# Mutating a nanobody against a RelE/StbE family toxin

The target is a type II toxin-antitoxin system mRNA interferase toxin of the RelE/StbE family, from Candidatus Uhrbacteria.

Target sequence: MMSVLQFTQHALNDLEVIPKNIAQRIVLKLEFYLSTNNPMRFAKALSGPLQGFSRFRIGDYRVIFEQNASGKIVIYTILRIKHRREIYE

Starting nanobody (VHH), numbered sequentially along the chain: QVQLVESGGGLVQAGGSLRLSCAASGYTDRIAYVGWFRQAPGKEREGVAAMSLFAGRTLYADSVKGRFTISRDKGKNTVYLQMDSLKPEDTATYYCAAALLGGGRNAFNQWGQGTQVTVSS

Here is the predicted structure of the unmutated complex.
């Protein structure tokens, strides 16, 4: 099963305002998760208004994504990349 | 806009080797993945190998692990598929494909014309 990482334009914009070294680490960590047998092991499913989406936690960042299949390819589409401060904890 | 051109296909005896090349041109800075797919007559197209161009992660179908190697020449925007220990069941049309960054739910959305690989017994 091939798992590939994609980004929405919104997520690309999010990534662009993150310091380059941190953004690289986030992308490498996402690629690592996708290299495992079950990337969803690292994720938490979201509920309520965000039902159907999931998130990864990478350092101080939350990465909101959805998962879809297209043939034998599983697509992990990153929707948003937000610092935990932006979530008003 | 990206153009993909495959080369290196041909006829080879079982146990032999071939190296496929995929040259990318156009707006290549948005390519996130390059992959190889194959389709034999009467079968569905299947993924063979792919490479992340940002992280270097490689992916292989189980049927080719240990025999095929995907690699990259950064200076030439060229991706290779080294195929060793070829078997008759590897006979297919091989396609290069690219996944462009920002495509959302689209996986591989740019495709080459295909190159024939025929492995005789």
């Amino acid at each position: 099963m091939m798992s590939v990482l994609q980004f929405t334009q919104h997520a690309l914009n999010d990534l662009e305002v993150i310091p380059k070294n941190i953004a690289q680490r986030i992308v490498l960590k996402l690629e690592f998760y996708l290299s495992t047998n079950n990337p969803m092991r690292f994720a938490k499913a979201l509920s309520g208004p965000l039902q159907g989406f999931s998130r990864f936690r990478i350092g101080d960042y939350r990465v909101i994504f959805e998962q879809n299949a297209s043939g034998k390819i599983v697509i992990y589409t990153i929707l948003r990349i937000k610092h935990r401060r932006e979530i008003y904890e | 806009q990206v153009q993909l051109v495959e080369s290196g296909g041909g006829l080879v005896q079982a146990g032999g080797s071939l190296r496929l090349s995929c040259a990318a041109s156009g707006y290549t800075d948005r390519i996130a993945y390059v992959g190889w797919f194959r389709q034999a007559p009467g079968k569905e197209r299947e993924g063979v190998a792919a490479m992340s161009l940002f992280a270097g992660r490689t992916l292989y179908a189980d049927s080719v692990k240990g025999r095929f190697t995907i690699s990259r020449d950064k200076g030439k925007n060229t991706v290779y598929l080294q195929m060793d220990s070829l078997k008759p069941e590897d006979t297919a049309t091989y396609y290069c494909a690219a996944a462009l960054l920002g495509g959302g739910r689209n996986a591989f959305n740019q495709w080459g014309q295909g190159t024939q690989v025929t492995v005789s017994s």

All structures and binding outcomes here come from prediction, and none has been measured.

## N106S

With N106S, predicted binding is about unchanged from the starting design, which serves as the reference. Asn106, in the binder's CDR3 loop, hydrogen-bonds to target Gln6 through its backbone, and serine does the same. A backbone bond need not depend on the side chain, which probably explains the tolerance. The reference keeps Asn106.

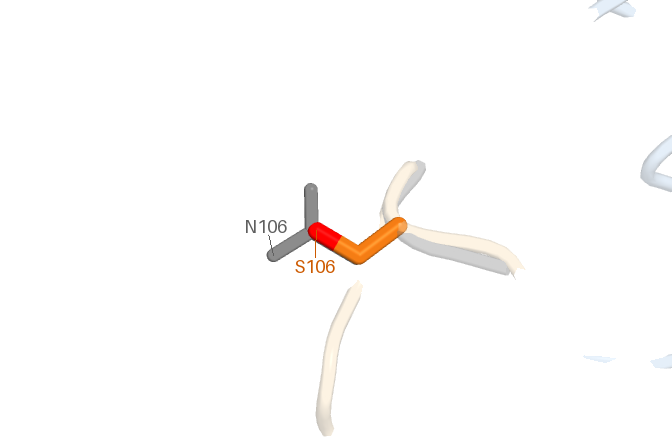
N106S, with the old side chain gray and the new one orange; target residues, blue in close-ups, are too distant to be drawn here. Each close-up shows one of several predicted models, with close polar atoms joined by dashes; the discussion ignores those that don't recur across predictions.

## G103E

The G103E mutant is predicted to be less able to bind the target. Gly103, in CDR3, only grazes target Gln6 and Phe7, yet with glutamate the binder cannot be placed reliably. A long, charged side chain may fit poorly here, or the loop may need some of glycine's flexibility. The mutation is dropped.

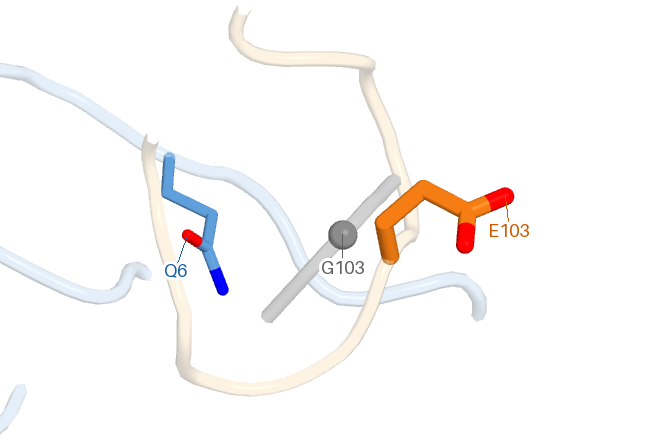
G103E beside target Gln6.

## S52D

In mutant S52D, computed binding is greatly diminished. The hydroxyl of Ser52, in CDR2, hydrogen-bonds to target Glu31, which sits on a helix. The mutant yields no dependable complex. Aspartate replaces a hydrogen-bond donor with a negative charge beside another carboxylate, so repulsion is a likely cause. Ser52 stays.

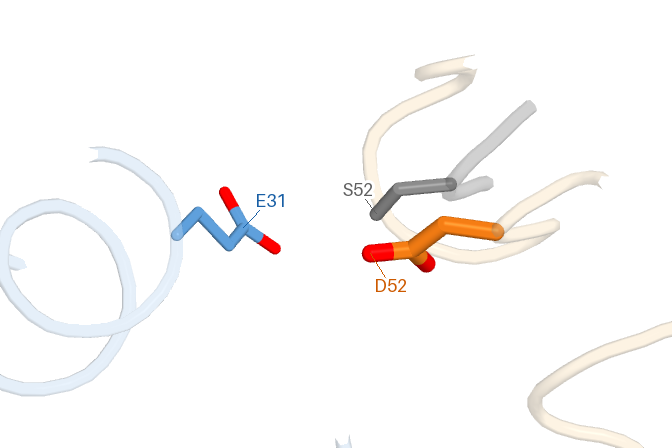
S52D beside target Glu31.

## R57S

The complex bearing R57S is predicted to be far looser than the reference. Arg57, in CDR2, forms a salt bridge with target Glu31, hydrogen-bonds to the backbone of target Ser3 and lies against target Leu34 and Ser35. It thus spans a strand and a helix. Serine is presumably too short to do so and lacks the charge, and the mutant's placement is uncertain. Arg57 is retained.

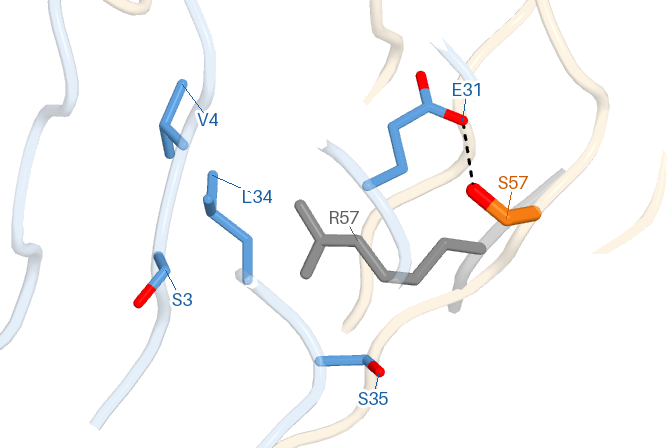
R57S with target Ser3, Val4, Glu31, Leu34 and Ser35.

## Y33I

With Y33I present, the binder's hold is expected to loosen sharply. Tyr33, in CDR1, rests on target Val4 and Leu5 and hydrogen-bonds to the Leu5 backbone and to target Glu31. No trustworthy arrangement emerges with isoleucine. It is hydrophobic but has neither ring nor hydroxyl, which suggests that a greasy side chain alone is insufficient. The reference stands.

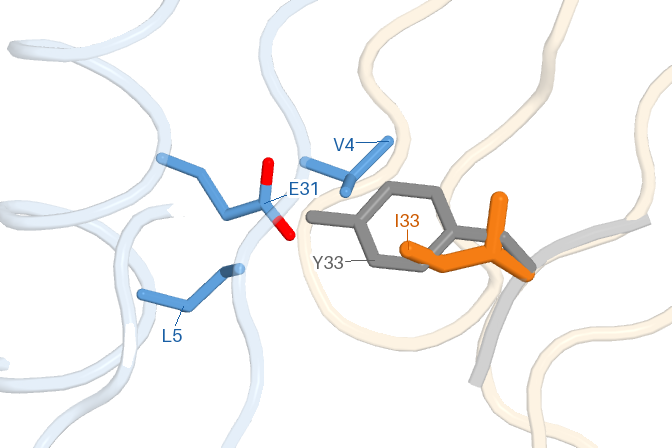
Y33I laid onto the reference pose, with target Val4, Leu5 and Glu31.

## R105G

For R105G, the prediction is weaker binding than the reference. Arg105, in CDR3, makes a salt bridge with target Glu66, which glycine cannot form. Glycine may also make the loop floppier. The mutant's docking is too uncertain to separate these explanations, and Arg105 is kept.

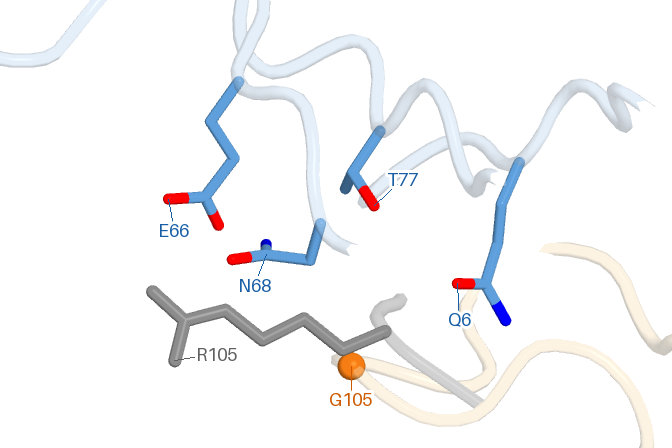
R105G with target Gln6, Glu66, Asn68 and Thr77.

## G103A

The G103A mutant is predicted to bind about as well as the reference. Like glycine, alanine only brushes target Gln6 and Phe7, although the backbone bond from binder Asn106 to Gln6 is lost. Position 103 apparently accepts a methyl group, so glutamate's trouble more likely lies in size or charge than in the loss of glycine itself. The mutation is not carried forward.

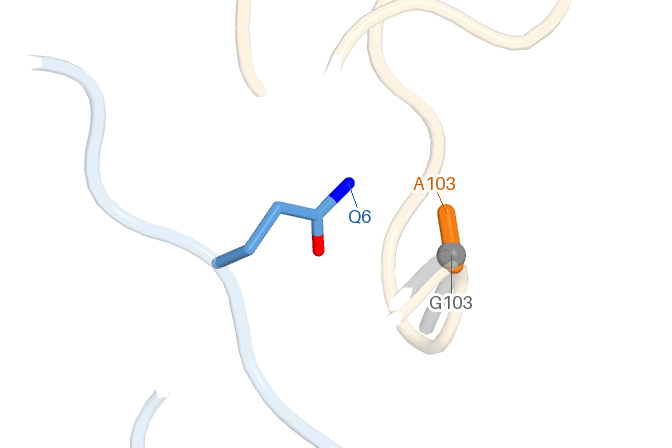
G103A beside target Gln6.

## G103T

Mutant G103T shows severely diminished binding in the prediction. Where glycine sits lightly against target Gln6 and Phe7, threonine leaves the binder without a settled position. It fares worse than the longer glutamate, so length cannot be the whole story. Branching close to the backbone may crowd the site or distort the loop. Gly103 remains.

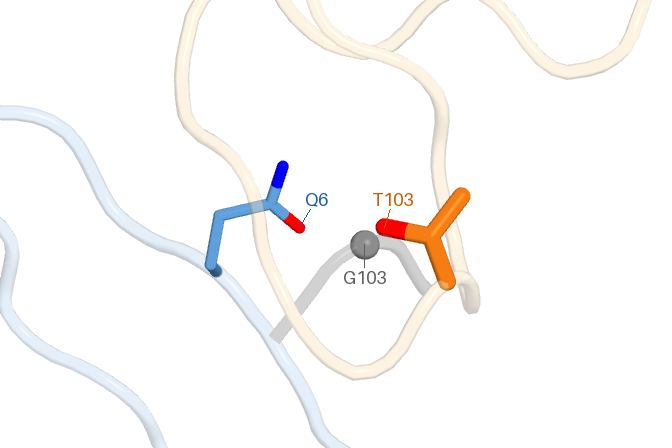
G103T laid onto the reference pose, with target Gln6.

## R57E

The modelled complex with R57E is likely much looser than the reference, and its geometry is unresolved. The mutation puts a negative charge where arginine pairs with target Glu31, inviting repulsion. Since neutral serine also fares very badly, losing arginine's reach and positive charge may be explanation enough. R57E is discarded.

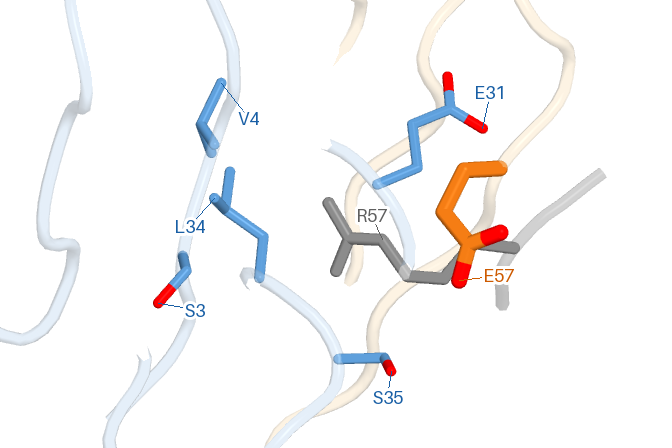
R57E with target Ser3, Val4, Glu31, Leu34 and Ser35.

## Y33W

Once Y33W is introduced, the binder's predicted grip slackens greatly, and no reliable binding mode appears. Tryptophan is aromatic, but it is bulkier than tyrosine and has no hydroxyl to offer target Glu31 or the target Leu5 backbone. Together with Y33I, this suggests that the site needs tyrosine's particular shape and polar tip. Tyr33 stays.

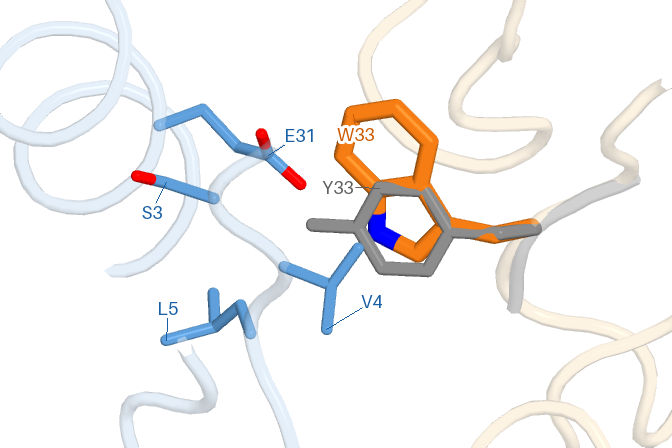
Y33W laid onto the reference pose, with target Ser3, Val4, Leu5 and Glu31.

## S52Y

With S52Y, computed binding is far weaker than the reference. Tyrosine keeps a hydroxyl but carries it much farther from the backbone, probably overshooting target Glu31 and crowding its neighbours. The mutant gives no credible structure to confirm this. Both replacements of Ser52 point to a need for a small hydrogen-bond donor, and serine is retained.

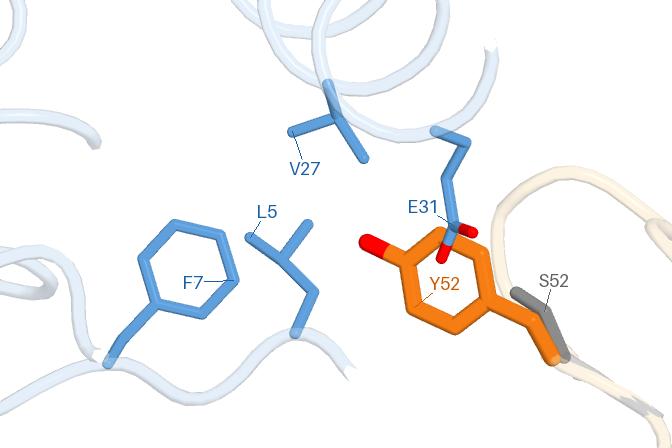
S52Y laid onto the reference pose, with target Leu5, Phe7, Val27 and Glu31.

## G102I

The G102I mutation is predicted to leave the binder better able to bind. Gly102, in CDR3, hardly reaches target Gln6, Phe7 and Leu12, whereas isoleucine settles against the target's helical Gln9 and Leu12. Covering this surface with a hydrophobic side chain plausibly drives the gain.

Other contacts shift too. Binder Leu101 gains a backbone-to-backbone hydrogen bond with target Phe7, and binder Tyr33 now leans on target Glu31. Binder Arg105 trades its salt bridge with target Glu66 for a backbone bond to target Ser70, so that bridge appears dispensable in this setting. Binder Phe37 leaves target Ile73, and binder Gly104 loses its backbone bond to target Thr77. This mutant becomes the reference.

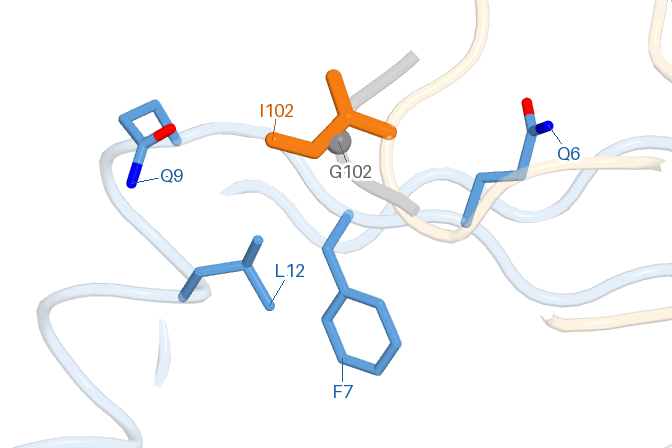
G102I with target Gln6, Phe7, Gln9 and Leu12.

## A55S

In mutant A55S, predicted binding is greatly enhanced over the G102I reference. Ala55, in CDR2, already touches target Glu31. Serine preserves that contact and adds a hydrogen bond to it, while the backbone bond from binder Leu100 to target Gln6 drops out. The likely benefit is another donor for the carboxylate with very little added bulk. A55S joins G102I in the reference.

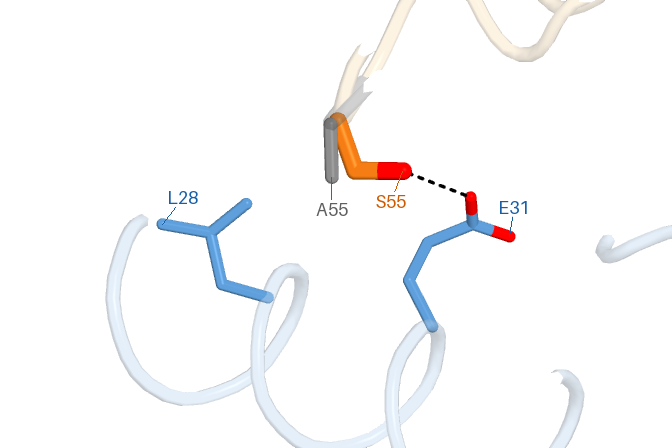
A55S with target Leu28 and Glu31.

## F54M

The complex bearing F54M is predicted to be tighter than the reference. Phe54, in CDR2, contacts target Leu5, Phe7, Val27 and Glu31. Methionine keeps the hydrophobic partners and withdraws from Glu31. Meanwhile, binder Arg57 gains packing against target Glu31 and Leu34, and binder Leu100 recovers its bond to target Gln6. A flexible chain may suit this patch better than a rigid ring, leaving more room around the glutamate. F54M is carried forward.

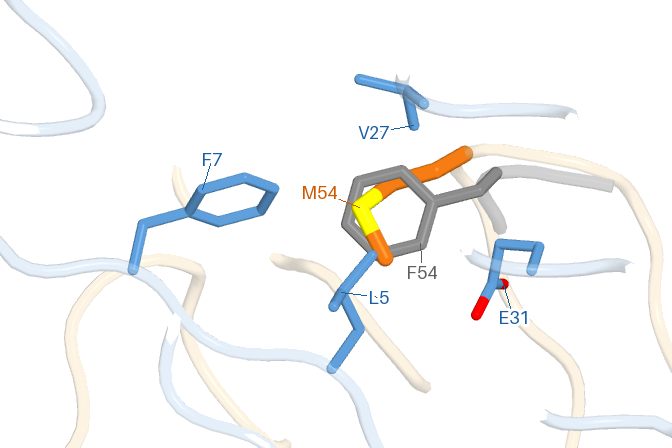
F54M with target Leu5, Phe7, Val27 and Glu31.

## Y33S

With Y33S in place, the binder's hold is expected to loosen drastically, and its position on the target becomes uncertain. The reference's Tyr33 lies against target Val4, Leu5 and Glu31, bonding to Glu31 and the Leu5 backbone. Serine has a hydroxyl but presumably cannot reach those partners or fill the ring's space. As with isoleucine and tryptophan, supplying only part of tyrosine's chemistry seems inadequate. The mutation is dropped.

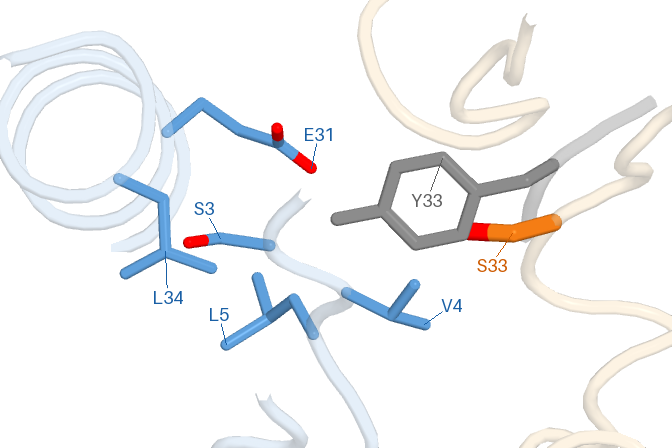
Y33S with target Ser3, Val4, Leu5, Glu31 and Leu34.

## N106R

For N106R, predicted binding is essentially unchanged. In the current reference, binder Asn106 only skims target Ser70. Arginine makes similarly faint contact with target Ser70 and Ile75, and the backbone bond from binder Arg105 to Ser70 is lost. As with N106S, this side chain seems to matter little, and the reference is kept.

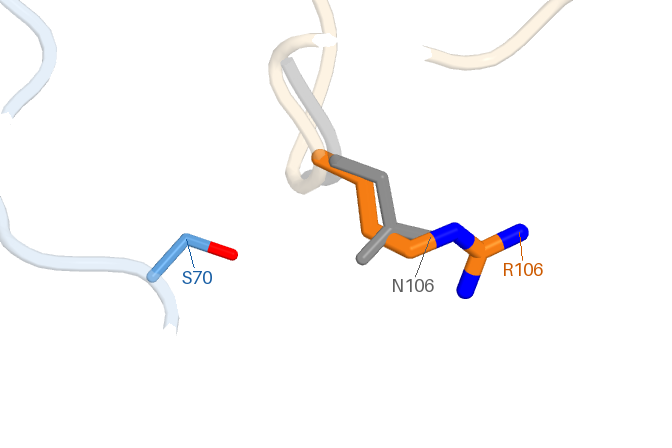
N106R beside target Ser70.

## The resulting design and what the target wants

The best design carries G102I+A55S+F54M. It is predicted to bind far better than the starting nanobody, with a confidently modelled interface.

Final sequence: QVQLVESGGGLVQAGGSLRLSCAASGYTDRIAYVGWFRQAPGKEREGVAAMSLMSGRTLYADSVKGRFTISRDKGKNTVYLQMDSLKPEDTATYYCAAALLIGGRNAFNQWGQGTQVTVSS

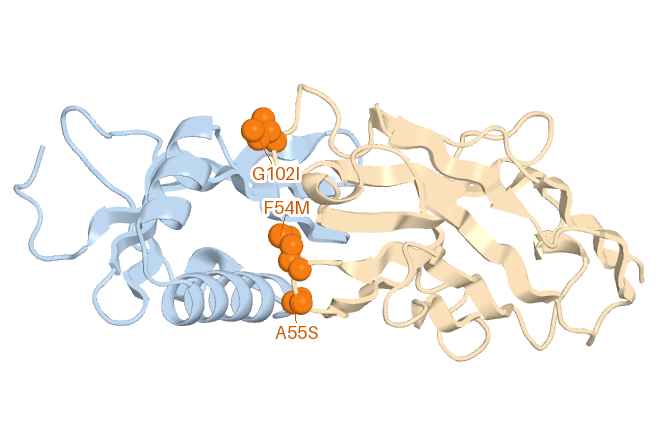
The whole final complex, with the target pale blue, the binder pale orange and the side chains changed by G102I+A55S+F54M as orange spheres.

Above all, the predictions favor a binder that surrounds target Glu31 with hydrogen-bond donors and a positive charge. That means tyrosine at binder position 33, small hydroxyl side chains at 52 and 55, and arginine at 57. Tyr33 and Arg57 also bond to the backbone of the target's N-terminal strand, so each engages both strand and helix.

Around this polar centre, they favor well-fitted hydrophobic side chains: methionine at 54 against target Leu5, Phe7 and Val27, and isoleucine at 102 against target Gln9 and Leu12. The CDR3 backbone bonds to target Gln6, Phe7 and Ser70. Binder Ala50, Leu59, Ala107 and Phe108 together cover target Met2, Ile73 and Ile75, though no mutant tests them.

The predictions disfavor an acid at binder position 52 or 57, bulk at 52, a short side chain at 57 and every tested replacement of Tyr33. In the starting loop, they also disfavor glycine at 105 and favor keeping 103 as small as glycine or alanine. Position 106 is more permissive, accepting serine or arginine with little predicted change.